# Antibody variants at the PLEKHM1 RUN domain interface

A histidine in a loop marks this site on the RUN domain of mouse Pleckstrin homology domain-containing family M member 1 (PLEKHM1). Around it lie small nonpolar side chains, a proline-containing loop and a cluster of acidic residues.

Target sequence: TSEDGDANTMCSALEAVFIHGLHAKHIRAEAGGKRKKHTHQKALPQPVFWPLLKAITHRHIVSDLEHLVFINTDVGRCRAWLRLALNDGLMECYLKLLLQEPARLCEYYQPTALLRDAEEAEFLLSFLQGLTSLSFELSYKSA

Starting antibody Fv: VH: QVQLVQSGAEVKKPGASVKVSCKASGYTFTDFDIHWVRQAPGQGLEWMGYIFTYLNPAKYNEKFKGKATMTSDTSASTAYMELSSLRSDDTAVYYCARPAYSGLSFAYWGQGTTVTVSS VL: DIVMTQSPSTLSASVGDRVTITCKASQSIGSDLAWYQQKPGKAPKLLISDASTLQSGVPSRFSGSGSGTEFTLTISSLQPDDFATYFCQQNNDLPFTFGQGTKLEIK

Predicted starting complex, target first:
């Protein structure tokens, strides 16, 4: 009975968890194939962890996300992934797969990252387990 | 430009508490952790922990668990560190610090807050 | 905890000298090392990040090198403004730890 605002707030919080502590090499400006703009300030680099998500995501889902017409950046694919994972009830499963690969976590995340903190990761998994009885219908095909 | 401005010096008696503030400006407060570092008189630097300003969990150096409590108020762009049950060996300068845009080196520091604990 | 050991603890030098400060880690930290300068009554100032990356606004006479367990801060031609205490810090693993400091004094 709550507004979709609560669901969007949860997506923003989850995105913040995935962004927190990313190594500098995974924070890049989105290029999109266009040249730098003449009159605008440079956009701040955006977190790019799509290859990490692809490694743990079912191939057909990766294909679906990479073929979305209105989403043509890896940042946009990450955001769509979060929403789809919630809609499909797979977020906990994906997070478990991610956490079982410590070497890959260390490649992407600094030691201060929430995803590298065992206590915080356990709290997040418990939270996601509590969500399994909820149904999400988040829009992910447009920005 | 990035600036961290801390609250003023405090003189406390043993057993009291103190809350040091660190007001951030010149950037989006929730984009970066705030770390706390202490320096006892004539001593080196000690990392105390940090607060994740967006979601507010804190991670502490084990040495300071139970002594320090780190919080933040996103609406005020301010981080806080409270020290409880003060003892004379808590006398030190306490700094807040923010990492560089990339990496974990502390590019920006507050001016420091001197906490003196004496009877 | 990763122990960071600086040498020397105190260094006396003259303007124009080349100065070298060493920092050793108790285990490999890759290149996750920073160098700070601190003058009396002031907050530390970041000089070098990632072992060798000079921070904006820091004079080019400062340089850092090393990886793994041994790191060096070098000042190629000492200036009057450089007399201060220098700290290394690892940020490879929690808790972050600092070296004990090297006080650079005028001879």
């Amino acid at each position: 009975t709550s507004e979709d605002g609560d669901a969007n707030t949860m997506c923003s919080a989850l995105e913040a968890v995935f962004i927190h502590g990313l190594h500098a090499k995974h924070i890049r400006a989105e290029a999109g194939g266009k040249r730098k703009k003449h009159t605008h300030q440079k956009a701040l680099p955006q977190p790019v962890f799509w290859p990490l998500l692809k490694a743990i995501t079912h191939r057909h889902i990766v294909s679906d996300l990479e073929h979305l017409v209105f989403i043509n950046t890896d940042v946009g694919r990450c955001r769509a992934w979060l929403r789809l994972a919630l809609n499909d009830g797979l977020m906990e499963c994906y997070l478990k797969l991610l956490l079982q690969e410590p070497a890959r976590l260390c490649e992407y995340y600094q030691p201060t990252a929430l995803l590298r903190d065992a206590e915080e990761a356990e709290f997040l998994l418990s939270f996601l387990q509590g969500l399994t009885s909820l149904s999400f219908e988040l829009s992910y095909k447009s920005a | 430009q990035v600036q961290l401005v801390q609250s003023g010096a405090e003189v406390k008696k043993p057993g009291a508490s103190v809350k040091v503030s660190c007001k951030a400006s010149g950037y989006t407060f929730t984009d970066f952790d705030i770390h706390w570092v202490r320096q006892a008189p004539g001593q080196g630097l000690e990392w105390m922990g940090y607060i994740f300003t967006y979601l507010n969990p804190a991670k502490y150096n084990e040495k300071f668990k139970g002594k320090a409590t780190m919080t933040s108020d996103t609406s005020a762009s301010t981080a806080y560190m409270e020290l409880s049950s003060l003892r004379s060996d808590d006398t030190a300068v306490y700094y807040c610090a923010r990492p560089a845009y990339s990496g974990l080196s502390f590019a920006y520091w507050g001016q420091g807050t001197t906490v003196t604990v004496s009877s | 905890d990763i122990v960071m050991t600086q040498s020397p603890s105190t260094l006396s030098a003259s303007v124009g000298d080349r100065v070298t400060i060493t920092c050793k880690a108790s285990q490999s930290i890759g290149s996750d090392l920073a160098w700070y300068q601190q003058k009396p009554g002031k907050a530390p100032k970041l000089l070098i990040s990632d072992a060798s990356t000079l921070q904006s606004g820091v004079p080019s006479r400062f340089s850092g090198s090393g990886s793994g367990t041994e790191f060096t801060l070098t000042i190629s031609s000492l200036q009057p403004d450089d007399f201060a205490t220098y700290f290394c810090q690892q940020n490879n693993d929690l808790p972050f730890t600092f070296g004990q400091g090297t006080k650079l004094e005028i001879k």

All structures and binding effects described here are computed, not measured. Binder residues carry HC (heavy chain) or LC (light chain), and unprefixed residues belong to the target. Numbering is sequential along each chain. Each mutant is made from, and compared with, the best design so far, called the parent sequence.

At the start, HC D33 hydrogen-bonds to the histidine, H20, while HC F52 rests against A16, H20 and L114. HC Y50 hydrogen-bonds to the backbone of T112, and HC K59 forms a salt bridge with D117.

## CDR-H2 and the nonpolar surface

Here HC P57I raises predicted binding. Both side chains lie against helical L114, but with isoleucine HC L55 also reaches A16, and HC K59 gains a salt bridge to E119 and contact with E120. HC S102 loses its packing against A24. Replacing the rigid proline may let CDR-H2 settle better against the nonpolar and acidic patches. This mutant becomes the parent sequence.

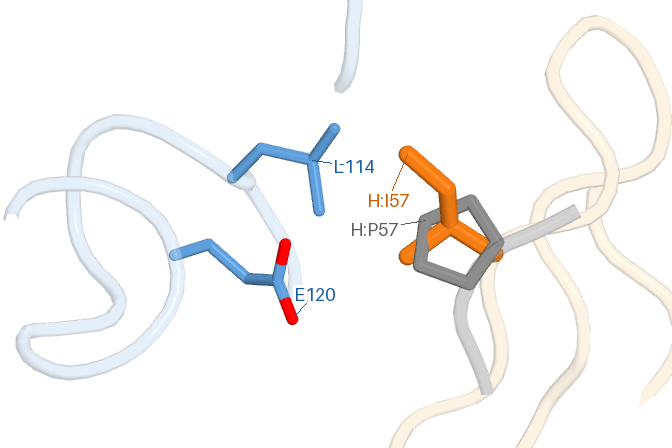
HC P57I with target L114 and E120, showing the old side chain in gray, the new in orange and target residues in blue. The close-ups each come from a single predicted structure, whose polar contacts are dashed; only those that persist from model to model count as bonds in the text.

What HC Y54E + HC Y101F + LC N91Y does to predicted binding is strengthen it slightly. HC E54 gives up most of the tyrosine's contact with A16. In CDR-H3, HC Y101 has no stable partner in this parent, whereas phenylalanine meets A24, whose methyl group suits a nonpolar ring. LC 91 only grazes P111 before and after. The new ring contact may help, but no change is isolated. All three are carried forward.

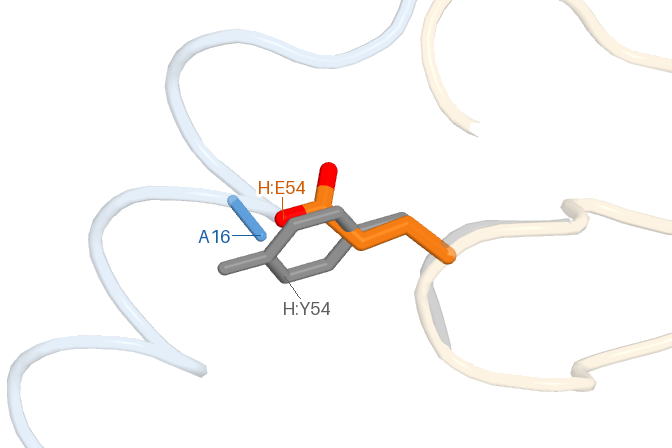
HC Y54E with target A16.

## Around the P111 and T112 loop

If LC N92K + LC D93A is engineered into this binder, the target is expected to find it an unchanged partner. Both CDR-L3 positions skim P111 before and after, and proline has no charge to respond to the more positive loop. Elsewhere, HC V2 meets R35 and the HC G26 backbone hydrogen-bonds to R35 and K37, while HC L55 leaves A13. The parent sequence stands.

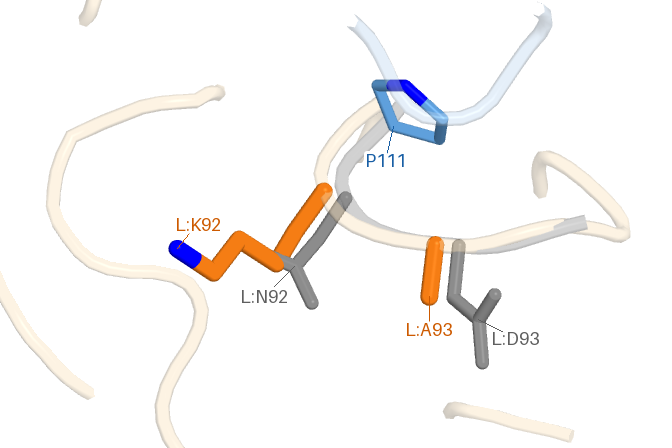
LC N92K + LC D93A with target P111.

Here HC Y50N + HC G103Y + LC D93G lowers predicted binding. HC Y50 lies against H20 and T112 and hydrogen-bonds to the T112 backbone, whereas the shorter asparagine scarcely reaches T112. HC Y103 loses glycine's slight contact with Q110, and LC 93 stays marginal to P111. HC K59 also loses its salt bridges to E119 and E120. Removing the HC Y50 ring and hydroxyl is the likeliest cause, though it is not tested alone. The mutant is discarded.

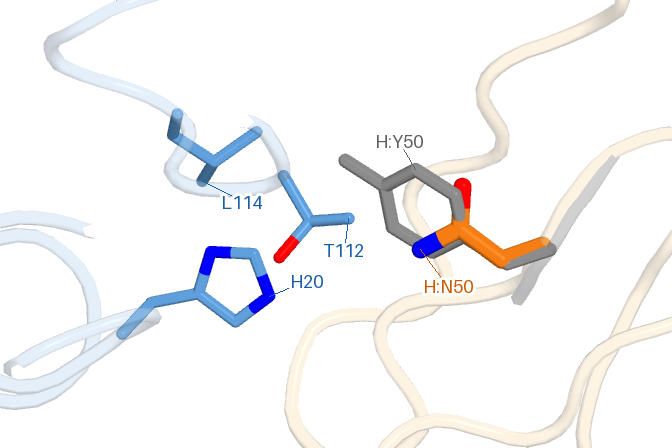
HC Y50N with target H20, T112 and L114.

What LC N92K alone does to modelled binding is leave it much as it is. Lysine, like asparagine, hardly reaches P111. Hydrogen bonds appear from the HC Q1 and HC G26 backbones to H40 and from HC R98 to H38, and HC L55 again leaves A13. These shifts bring no evident benefit, and the change is not kept.

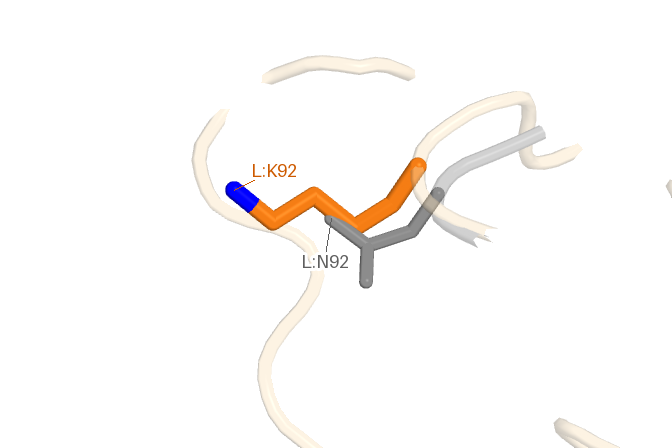
LC N92K, with no target residue near enough to be drawn.

## Heavy-chain loops near A24, Q110 and A16

With HC S102E + LC N92K built in, the binder is predicted to be an essentially unchanged partner. The longer glutamate turns a glancing contact with A24 into packing, but HC F101 loses that same alanine, so one contact may simply replace another. LC 92 remains peripheral to P111. Neither change is adopted.

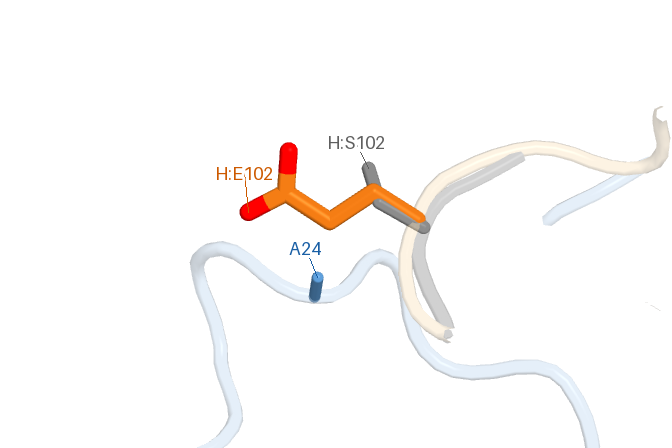
HC S102E with target A24.

Here HC P99I + HC G103N + HC A107P keeps computed binding steady. HC 99 and HC 107 make no lasting target contact in either form, and asparagine at HC 103 brushes Q110 just as glycine does. HC F32 and HC F101 pick up H40 without apparent advantage. The parent sequence is retained.

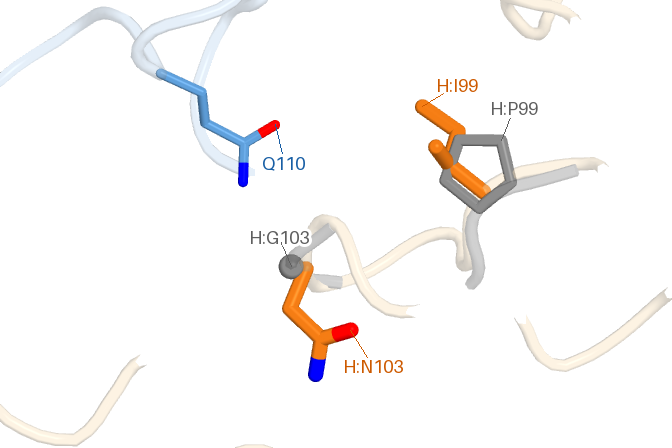
HC G103N + HC P99I with target Q110.

What HC S102E does by itself is leave predicted binding about level. Glutamate again settles against A24, and this time HC F101 keeps its contact and adds P45. Extra packing here seems insufficient, perhaps because alanine offers little surface and no partner for a carboxylate. The parent sequence stays the same.

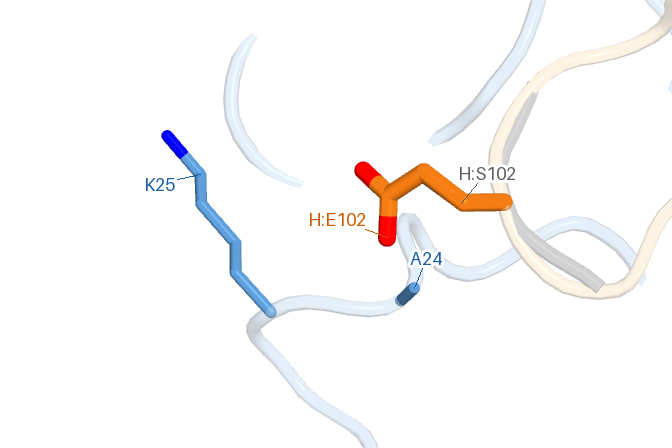
HC S102E with target A24 and K25.

If HC E54R is introduced, the target is expected to find the binder neither tighter nor looser. Arginine lies against A16, which glutamate barely reaches. HC F101 gains A29 and R35, while HC D31 approaches the like-charged E30. That repulsion may offset the added packing, or both may matter little. Glutamate is retained.

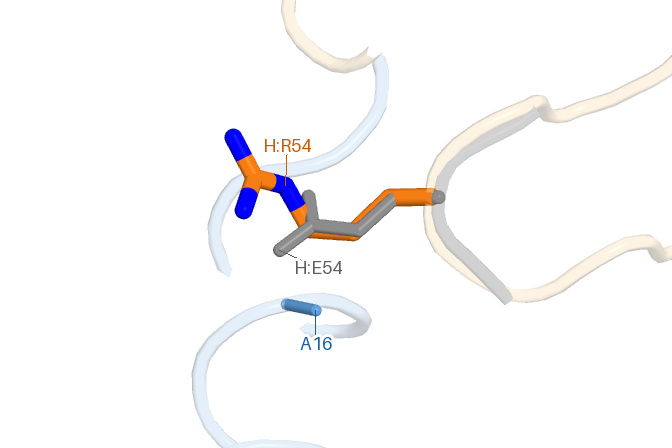
HC E54R with target A16.

Here HC S102E + HC G103N raises predicted binding slightly. HC 102 only grazes A24, and HC 103 only grazes Q110, both before and after, so the contacts do not explain the gain. Glutamate alone is neutral, as is the earlier triple mutant containing asparagine, which suggests a joint effect, possibly on the shape of CDR-H3. Both changes enter the parent sequence.

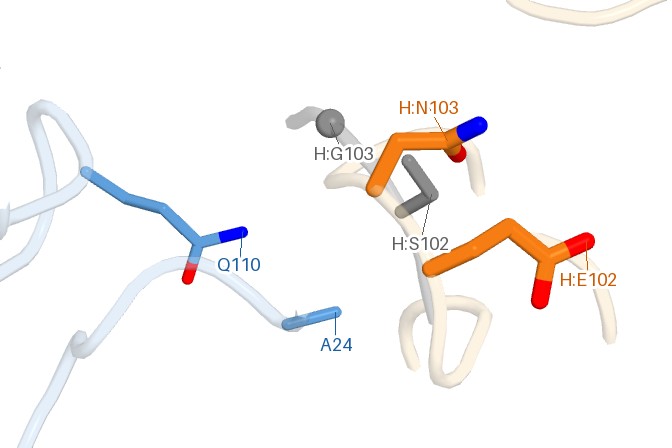
HC S102E + HC G103N with target A24 and Q110.

## CDR-L3 and the heavy-chain rim

What HC E54K + LC N92E does to computed binding is leave it as is. Lysine, like arginine, has a long aliphatic stem and reaches A16, while LC 92 still only skims P111. HC D33 loses its packing against H20, which may cancel any gain. The pair is set aside.

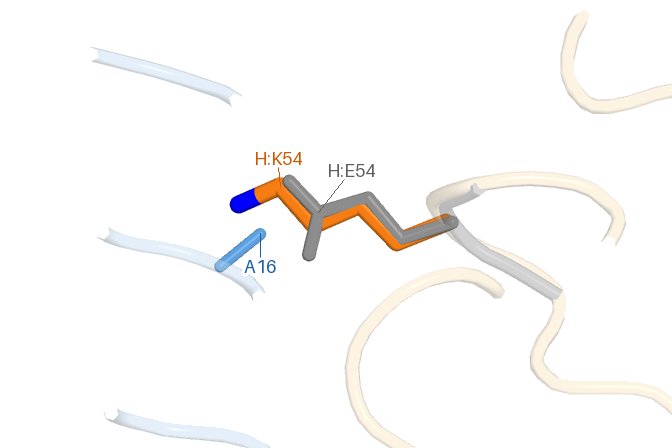
HC E54K with target A16.

If LC N92E alone is engineered in, the predicted result is an unchanged partner. Glutamate is as marginal to P111 as asparagine, and no other contact shifts. This position appears indifferent to either charge, and the parent sequence keeps asparagine.

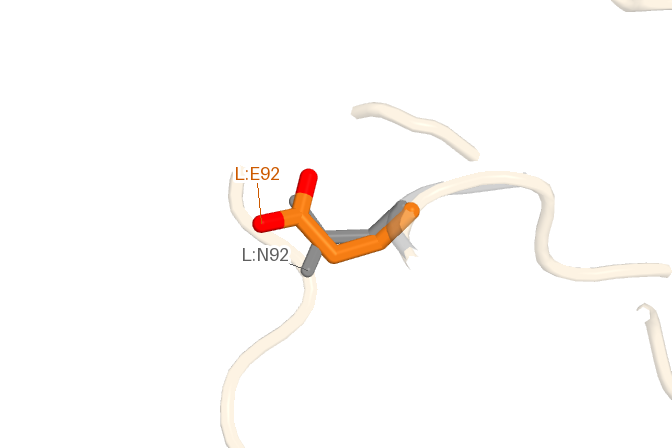
LC N92E, with no target residue close enough to be shown.

Here HC P99I + LC N92E lowers predicted binding. HC 99 has no stable target contact in either form, and LC 92 remains at the fringe of P111. HC F101 even gains R35 and P45, and HC E102 gains K37, so the contacts do not account for the loss. Because LC N92E alone is neutral, suspicion falls on losing a proline that may brace CDR-H3. Any such cost depends on context, since HC P99I is tolerated alongside HC G103N + HC A107P. The mutant is dropped.

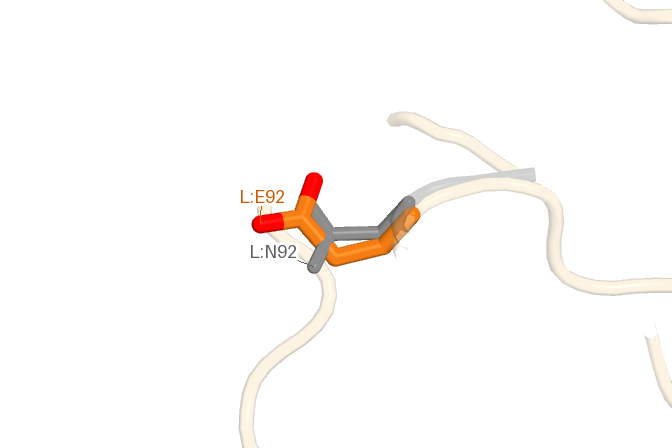
LC N92E, without any target residue in drawing range.

What LC N92E + LC D93A does to modelled binding is leave it about the same. Both positions continue to graze P111. In CDR-H1, HC T30 gains hydrogen bonds to K42 and HC D31 forms a salt bridge with it, but such outlying polar contacts may gain little over contact with water. The parent sequence stands.

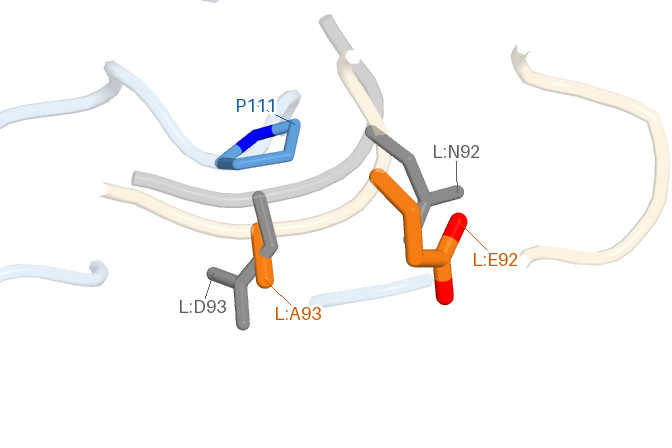
LC N92E + LC D93A with target P111.

If HC E54K + LC N92E + LC D93A is introduced, the target is again expected to find an unchanged partner. Lysine makes fuller contact with A16 than glutamate does, both LC positions remain barely within reach of P111, and HC L104 adds T112. These small additions appear to count for little, and none of the changes is kept.

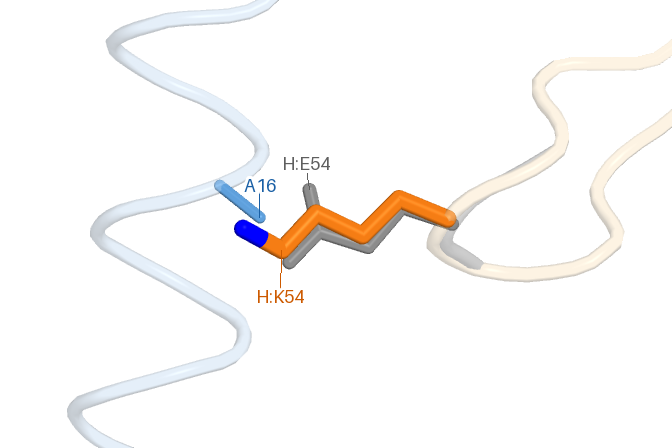
HC E54K beside target A16.

## The interface as a whole

The best design carries HC Y54E + HC P57I + HC Y101F + HC S102E + HC G103N + LC N91Y. It is predicted to bind far better than the starting design, with moderate confidence in the modelled interface.

Final sequence: VH: QVQLVQSGAEVKKPGASVKVSCKASGYTFTDFDIHWVRQAPGQGLEWMGYIFTELNIAKYNEKFKGKATMTSDTSASTAYMELSSLRSDDTAVYYCARPAFENLSFAYWGQGTTVTVSS VL: DIVMTQSPSTLSASVGDRVTITCKASQSIGSDLAWYQQKPGKAPKLLISDASTLQSGVPSRFSGSGSGTEFTLTISSLQPDDFATYFCQQYNDLPFTFGQGTKLEIK

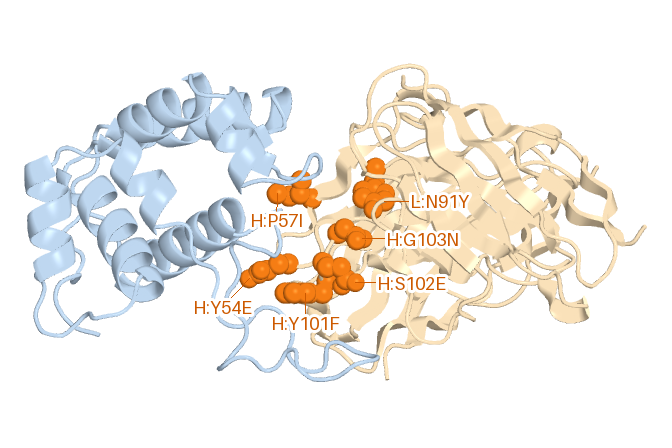
The whole final complex, with the target in pale blue, the binder in pale orange and side chains that differ from the start as orange spheres.

The predictions favor an interface carried mainly by the heavy chain. At its center are a hydrogen-bonding carboxylate at HC 33 for H20, an aromatic ring at HC 52 for A16, H20 and L114, and a tyrosine at HC 50 for T112 and its backbone. Aliphatic side chains at HC 55 and HC 57 cover A13, A16 and L114, and isoleucine at HC 57 is the only change that improves predicted binding when tested alone. Lysine at HC 59 pairs with acidic D117, E119 and E120.

Nonpolar side chains complete the site, with HC F101 on A24, HC L104 on Q110 and P111, and LC L94 and LC F96 on T112. Glutamate and asparagine together at HC 102 and HC 103 are slightly preferred. The predictions caution against shortening HC Y50 or replacing HC P99, although both warnings come from combined changes. They show no reward for reversing the charge at HC 54, altering charge at LC 92 and LC 93, or adding scattered contacts between R35 and P45.